Q: The target is an acyltransferase from Candidatus Poseidoniia: MLFHRIALFFLPKLVPSFIGTLYYRLSGAKIGKGCQLNTENVNDCKSVIIGNNVVLGGACTINAHLVEKGELVMAPVVIGDGALIGAKSTVQPGCKIGEGAVIATMAVLPKWTEVPAGEVWAGIPAKCIRLADGTKPV
The starting design is a 64-residue minibinder: SPNSPEARRAYRIVAGFVELMREKRASPEQRLEAARTFIAAYPDNPRVQRIARRVLRRAERELG

Co-folded model of the target and the binder:
């Protein structure tokens, strides 16, 4: 019953985006102002910290726990102000995404990845493809 | 219009969220934030105004 109501909160043509934000905050996430959270897949909300003006692209996944070879990994996810998390991307436990960073569509950030502010990261596993000043990494 | 499909849907969403807050035992602070948001978002929706202001009053009493 509760799960069906959750899906209703993420119908962007019919429901203002602030409803989804309220839902995630109710579930324990710390979320700043001005966010557009276009996914139903923010998991482990009590361990998720999202700054101001963050965009979560459709169908992206945020996890603060992971089971790997029978072991539970739990670590918070922190997303800095103005970051863009691309559609269908995956953010694993312990990731720290800097202010204004961009995670490209379908990228996968493995556990414990730290994305410096302003950088663009892409791929599986995600790697920096653009530095904050707009140049390519060496 | 208060009887539009959009207005009726808004009421159903807000009412469902109020039920969710009860099921999750939302704090009075959380209920206050949500109520104020609903009141501001739907100024011309009497059914939303009624339920949201009821939630607001209850939360305010609990906060003292």
């Amino acid at each position: 019953m509760l799960f069906h109501r959750i899906a209703l909160f993420f119908l962007p043509k019919l429901v203002p985006s602030f409803i989804g934000t309220l839902y995630y905050r109710l579930s324990g996430a710390k979320i700043g102002k001005g966010c557009q959270l276009n996914t139903e897949n923010v998991n482990d909300c009590k361990s998720v910290i999202i700054g101001n003006n963050v965009v979560l692209g459709g169908a992206c996944t945020i996890n603060a726990h992971l089971v790997e070879k029978g072991e539970l990994v739990m670590a918070p996810v922190v997303i800095g102000d103005g970051a863009l998390i691309g559609a269908k991307s995956t953010v694993q436990p312990g990731c720290k995404i800097g202010e204004g960073a961009v995670i490209a569509t379908m990228a996968v950030l493995p556990k414990w990845t730290e994305v410096p502010a302003g950088e663009v990261w892409a791929g599986i596993p995600a790697k920096c493809i653009r530095l904050a000043d707009g140049t390519k990494p060496v | 219009s208060p009887n539009s499909p959009e207005a009726r849907r808004a009421y159903r969403i807000v009412a469902g969220f109020v039920e969710l807050m009860r099921e999750k035992r939302a704090s009075p602070e959380q209920r206050l934030e949500a109520a104020r948001t609903f009141i501001a978002a739907y100024p011309d929706n009497p059914r939303v105004q009624r339920i949201a202001r009821r939630v607001l009053r209850r939360a305010e009493r609990e906060l003292g």
How does it sit?

A: All structures and effects on binding here come from computation, not experiment. Two binder helices cover a largely hydrophobic patch. On the first, I13, F17 and L20 gather around target F9, and F17, L20, M21 and K24 reach target L26. On the second, T37, F38 and A41 meet target F18. Binder E23 and E33 form salt bridges with target R5 and R25, respectively.

Q: If the binder carried F to V at position 17 and M to I at position 21, would it bind more strongly?

A: No, predicted binding is far weaker, with no reliable pose. Binder F17 spans target F9, L22, Y23 and L26, a reach that valine probably cannot match, though the edit at 21 may contribute.

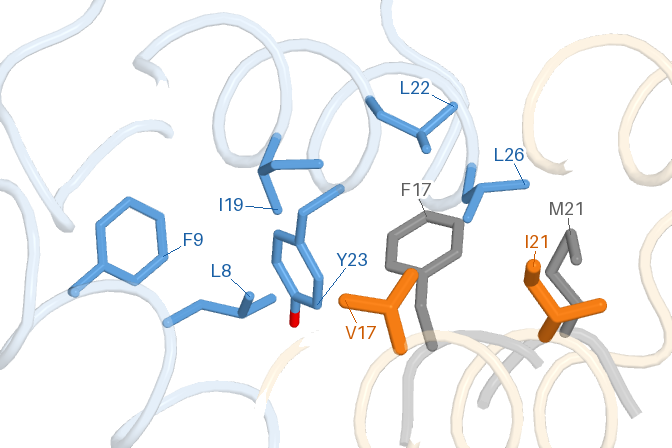
F to V at position 17 and M to I at position 21 near target F9, L22, Y23 and L26, with old side chains gray, new ones orange and target residues blue. The close-ups each come from a single predicted structure, whose polar contacts are dashed; only those that persist from model to model count as bonds in the text.

Q: How does a mutant with I to E at position 13 and A to M at position 34 compare with the parent sequence?

A: It probably underperforms badly, and its placement is uncertain. Binder I13 lies against target F9, V15 and I19, where burying a charge should be costly. Methionine may also crowd target L22, which binder A34 only grazes.

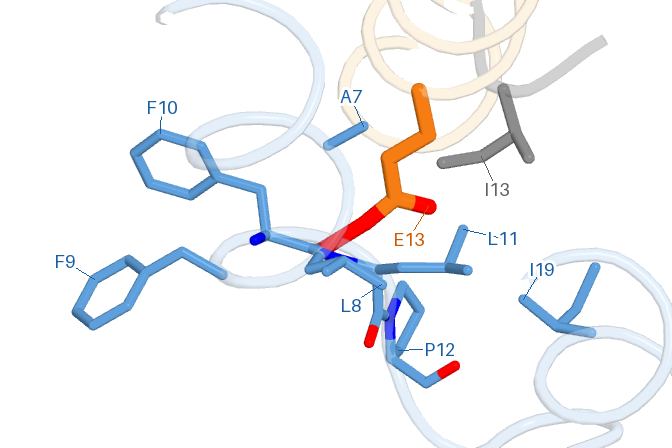
I to E at position 13 near target F9 and I19.

Q: Is the binder improved by R to M at position 9, K to G at 24, F to I at 38 and A to G at 41?

A: It appears not; predicted binding falls sharply, without a dependable pose. Binder F38 loses the ring that covers target F18, I19 and L22, and two glycines may loosen the helices.

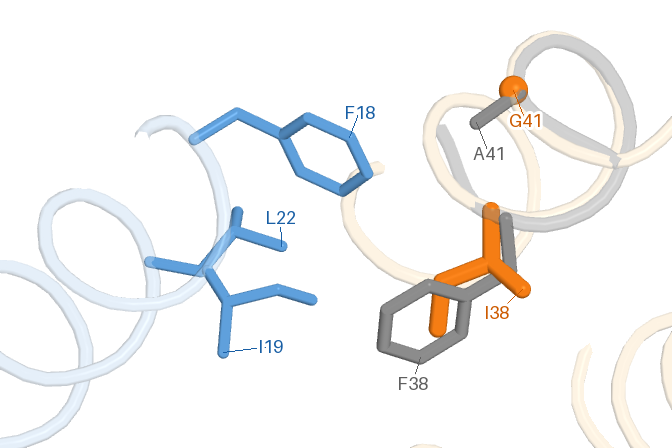
F to I at position 38 and A to G at 41, overlaid on the parent pose near target F18, I19 and L22.

Q: Are L to F at position 20 and A to D at position 34 favourable?

A: No, they are predicted to be strongly unfavourable, leaving no clear pose. A ring may not fit where binder L20 meets target F9, Y23 and L26, and aspartate brings charge beside target L22.

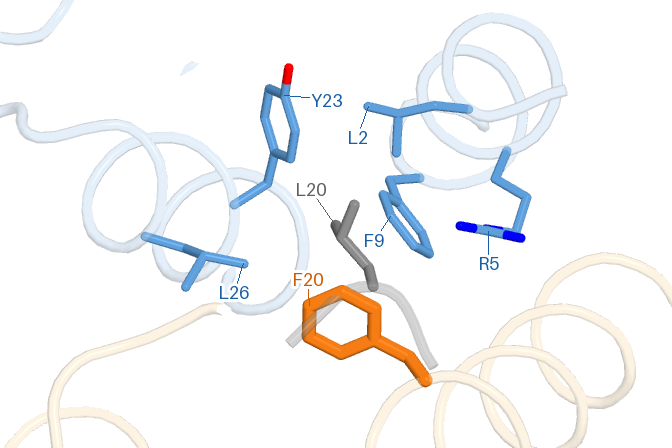
L to F at position 20, overlaid on the parent pose near target F9, Y23 and L26.

Q: Do L to M at position 20 and A to M at position 41 reduce binding?

A: Yes, predicted binding drops, and the binder sits differently. Its M20 keeps target Y23 and L26 but loses F9. Binder position 41 leaves target F18 and merely brushes L14, suggesting that methionine is too long there.

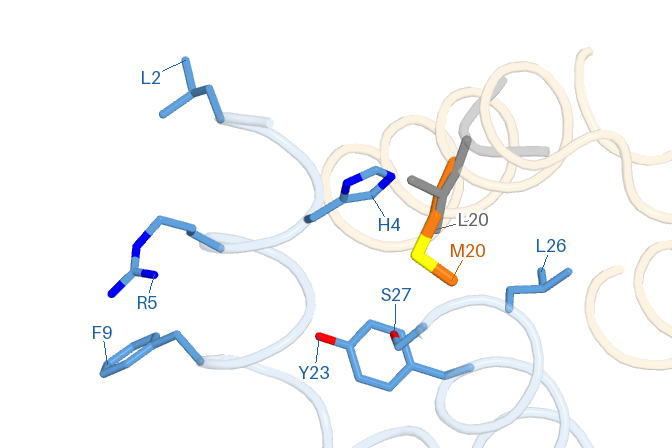
L to M at position 20 near target F9, Y23 and L26.

Q: True or false: with G to I at position 16 and E to F at position 33, the binder binds less well.

A: True, far less well in the prediction, with no settled pose. Phenylalanine forfeits the salt bridge to target R25, and isoleucine may be too bulky where glycine skims target R5 and F9.

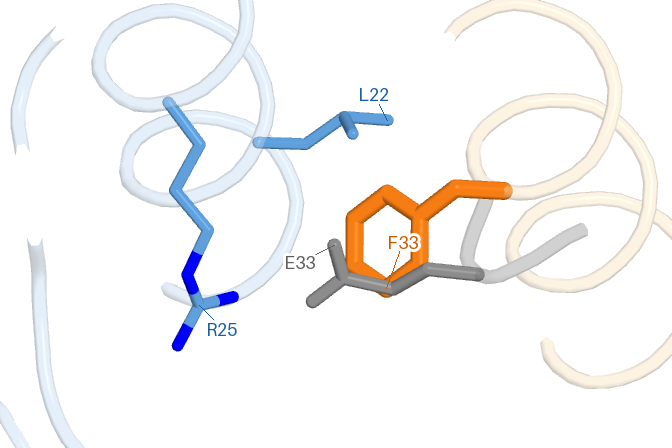
E to F at position 33 near target L22 and R25.

Q: Would binding strengthen with R to Q at position 8, R to L at 9, Q to F at 30 and T to K at 37?

A: Yes, it is predicted to strengthen. Binder F30 lies against target L22, R25 and L26, where glutamine hardly made contact, and binder L9 adds target F3 to L14. Binder Q8 has no lasting contact, while K37 keeps target F18 but sits near the like-charged R25. The pose shifts, bringing binder E6 to target L14 and R12 to target F3, and breaking the bridge to target R5. Added hydrophobic contact plausibly explains the gain, though no edit is isolated. This mutant becomes the parent sequence.

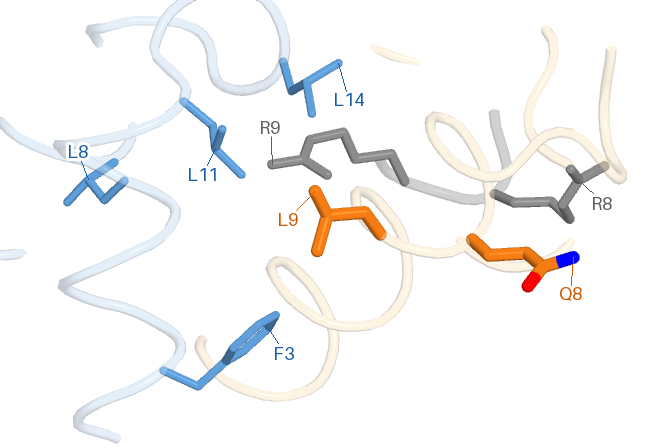
R to L at position 9 and R to Q at 8 near target F3 and L14.

Q: How do Q to R at position 8, V to S at 14, F to Q at 30 and K to S at 37 compare with the parent sequence?

A: They probably do far worse, and the pose is unresolved. Removing the binder's F30 ring from target L22, R25 and L26 is a likely cause, although serine also offers target F18 less surface than lysine.

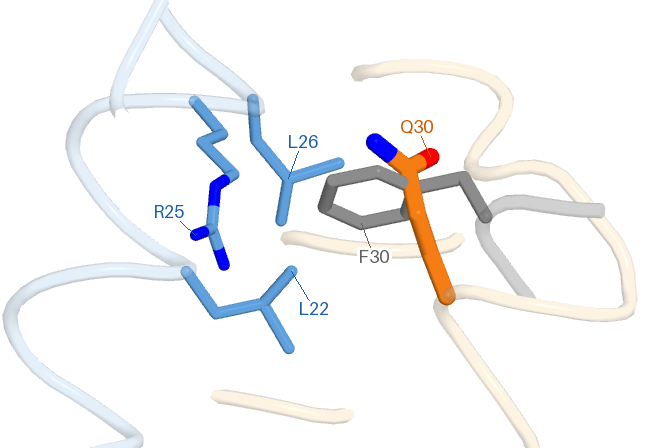
F to Q at position 30 near target L22, R25 and L26.

Q: Is the binder improved by R to Y at position 12, K to R at 24, A to M at 26 and E to Q at 33?

A: It appears not; modelled binding is much worse, with no trustworthy placement. Glutamine lacks the charge to pair with target R25, but the other edits, beside target F3 and L26, could matter too.

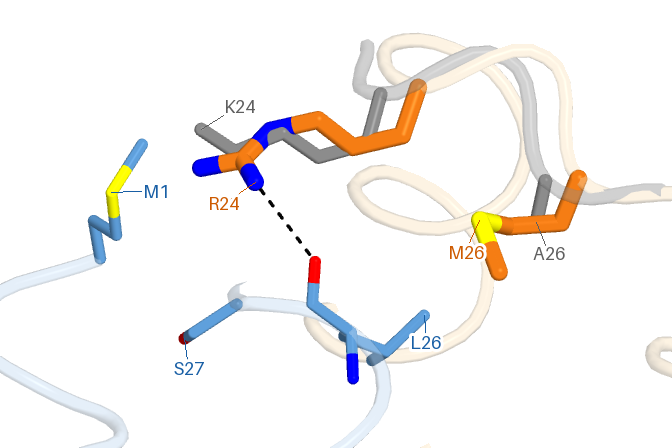
K to R at position 24 and A to M at 26 near target L26 and S27.

Q: Are L to A at position 9, L to M at 20, E to R at 23 and F to L at 38 favourable?

A: No, they are predicted to be unfavourable. Binder A9 loses target F3 and scarcely reaches L14, and binder R12 also leaves target F3. Binder M20 and L38 keep the same partners and R23 has no steady one, so the shorter side chain at 9 is the most visible suspect.

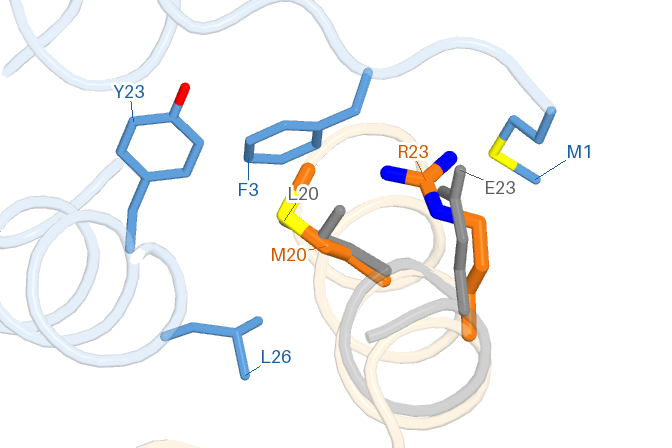
L to M at position 20 and E to R at 23 near target Y23 and L26.

Q: Do E to Q at position 6, K to M at 24, F to V at 38 and Y to T at 42 reduce binding?

A: Yes, predicted binding drops steeply, and no firm pose emerges. Binder F38 covers target F18 and I19, and binder Y42 rests on target P16. Shrinking both probably leaves that end poorly covered.

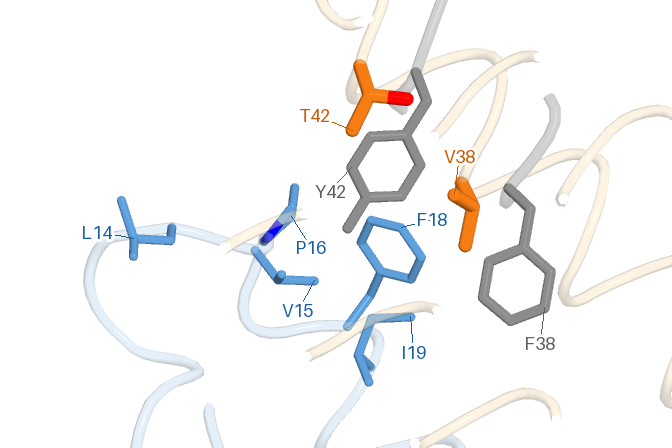
F to V at position 38 and Y to T at 42 near target P16, F18 and I19.

Q: True or false: E to A at position 6 and A to L at position 34 weaken binding.

A: True, by a wide predicted margin, with the pose in doubt. Alanine may miss target L14. Every larger replacement for binder A34 so far accompanies a large loss, hinting at little room beside target L22, though none comes alone.

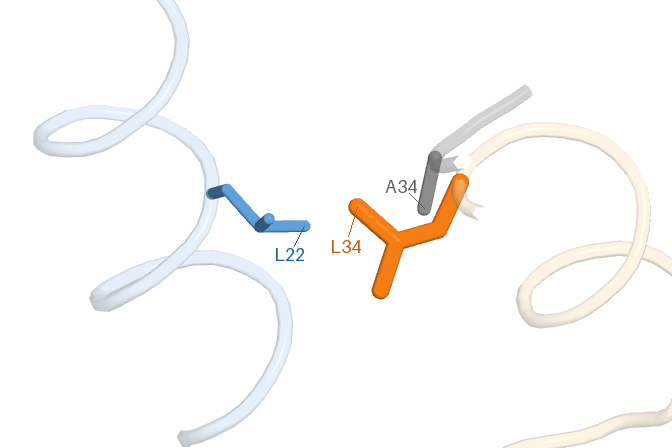
A to L at position 34 near target L22.

Q: Would G to A at position 16 and K to L at position 24 strengthen binding?

A: Yes, stronger binding is predicted. Binder A16 touches target F9, where glycine had no steady contact, and binder I13 and F17 regain that ring. Binder L24 keeps target L26, now without a charge. Contacts with target F3 disappear, as does that of binder E6 with target L14. Closer packing around target F9 and a steadier helix may outweigh these losses. Both edits join the parent sequence.

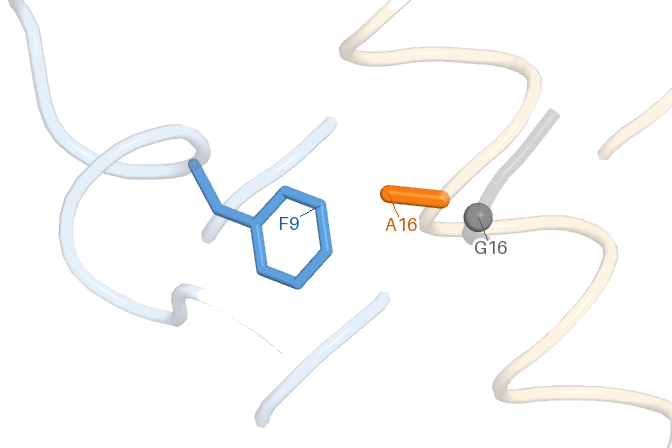
G to A at position 16 near target F9.

Q: How do I to E at position 13 and E to R at position 23 compare with the parent sequence?

A: They probably fall far short, giving no convincing pose. Binder E23 only grazes target L2, so suspicion again falls on placing a charge against target F9 and I19.

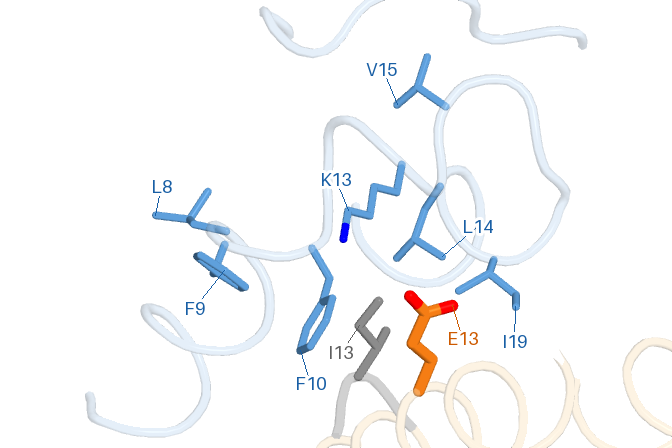
I to E at position 13 near target F9, V15 and I19.

Q: Is the binder improved by A to S at position 41 and Y to G at position 42?

A: It appears not; predicted binding is far poorer and the pose uncertain. Serine puts a polar group by target F18, and glycine removes the ring against target P16.

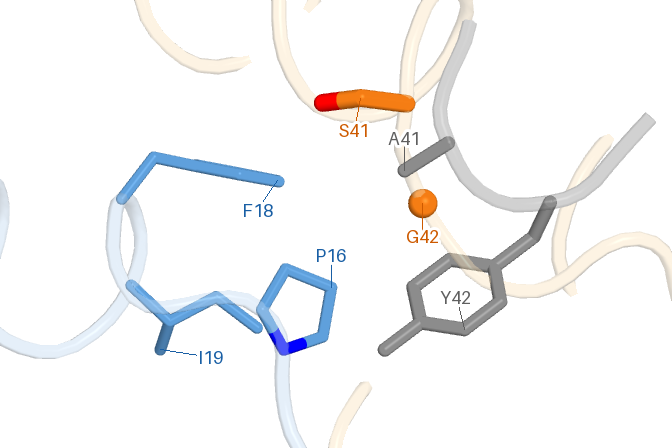
A to S at position 41 and Y to G at 42, overlaid on the parent pose near target P16 and F18.

Q: Are E to D at position 23 and L to I at position 24 favourable?

A: No, they are predicted to be strongly unfavourable, and the contacts do not explain why. Binder D23 brushes target H4 instead of L2, and binder I24 still meets target L26. Both new residues suit helices less well, which may matter.

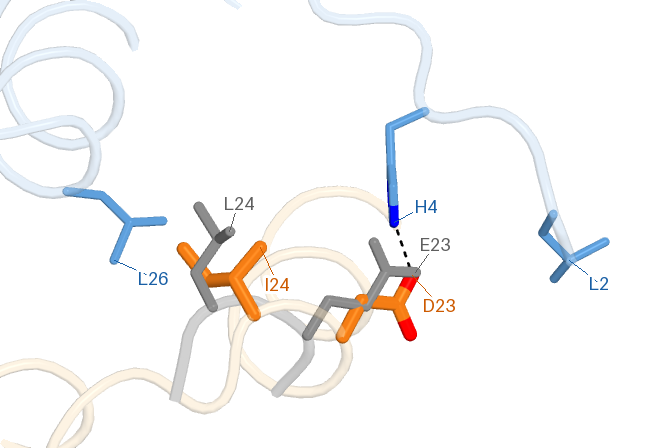
E to D at position 23 and L to I at 24 near target L2, H4 and L26.

Q: Which design is best overall?

A: The one carrying Q8, L9, A16, L24, F30 and K37, predicted to bind far better than the start, with a confident interface: SPNSPEAQLAYRIVAAFVELMRELRASPEFRLEAARKFIAAYPDNPRVQRIARRVLRRAERELG

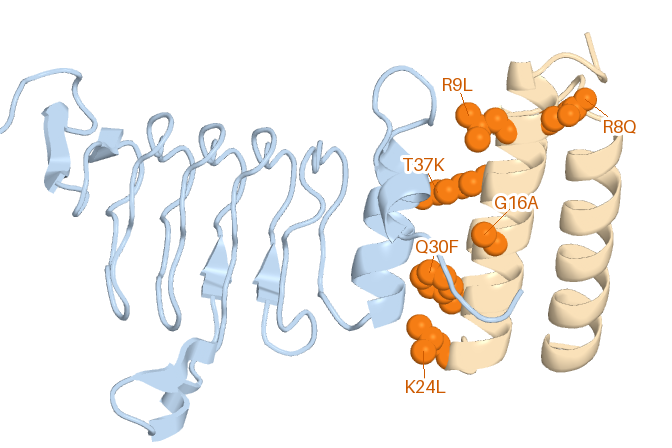
The final complex, with the target pale blue, the binder pale orange and side chains that differ from the start as orange spheres.

Q: What does this target want from a binder?

A: The predictions favour a continuous hydrophobic face. Binder I13, A16, F17 and L20 surround target F9, binder L24 and F30 cover target L26, and binder L9 meets target L14. Rings at binder positions 38 and 42 cover target F18 and P16, and binder E33 supplies a negative charge for target R25. Alanine seems to suit binder positions 16, 34 and 41. The predictions argue against charge at 13, bulk at those small positions, and shrinking the rings at 17, 30, 38 or 42. Because every mutant combines edits, each of these preferences is an inference.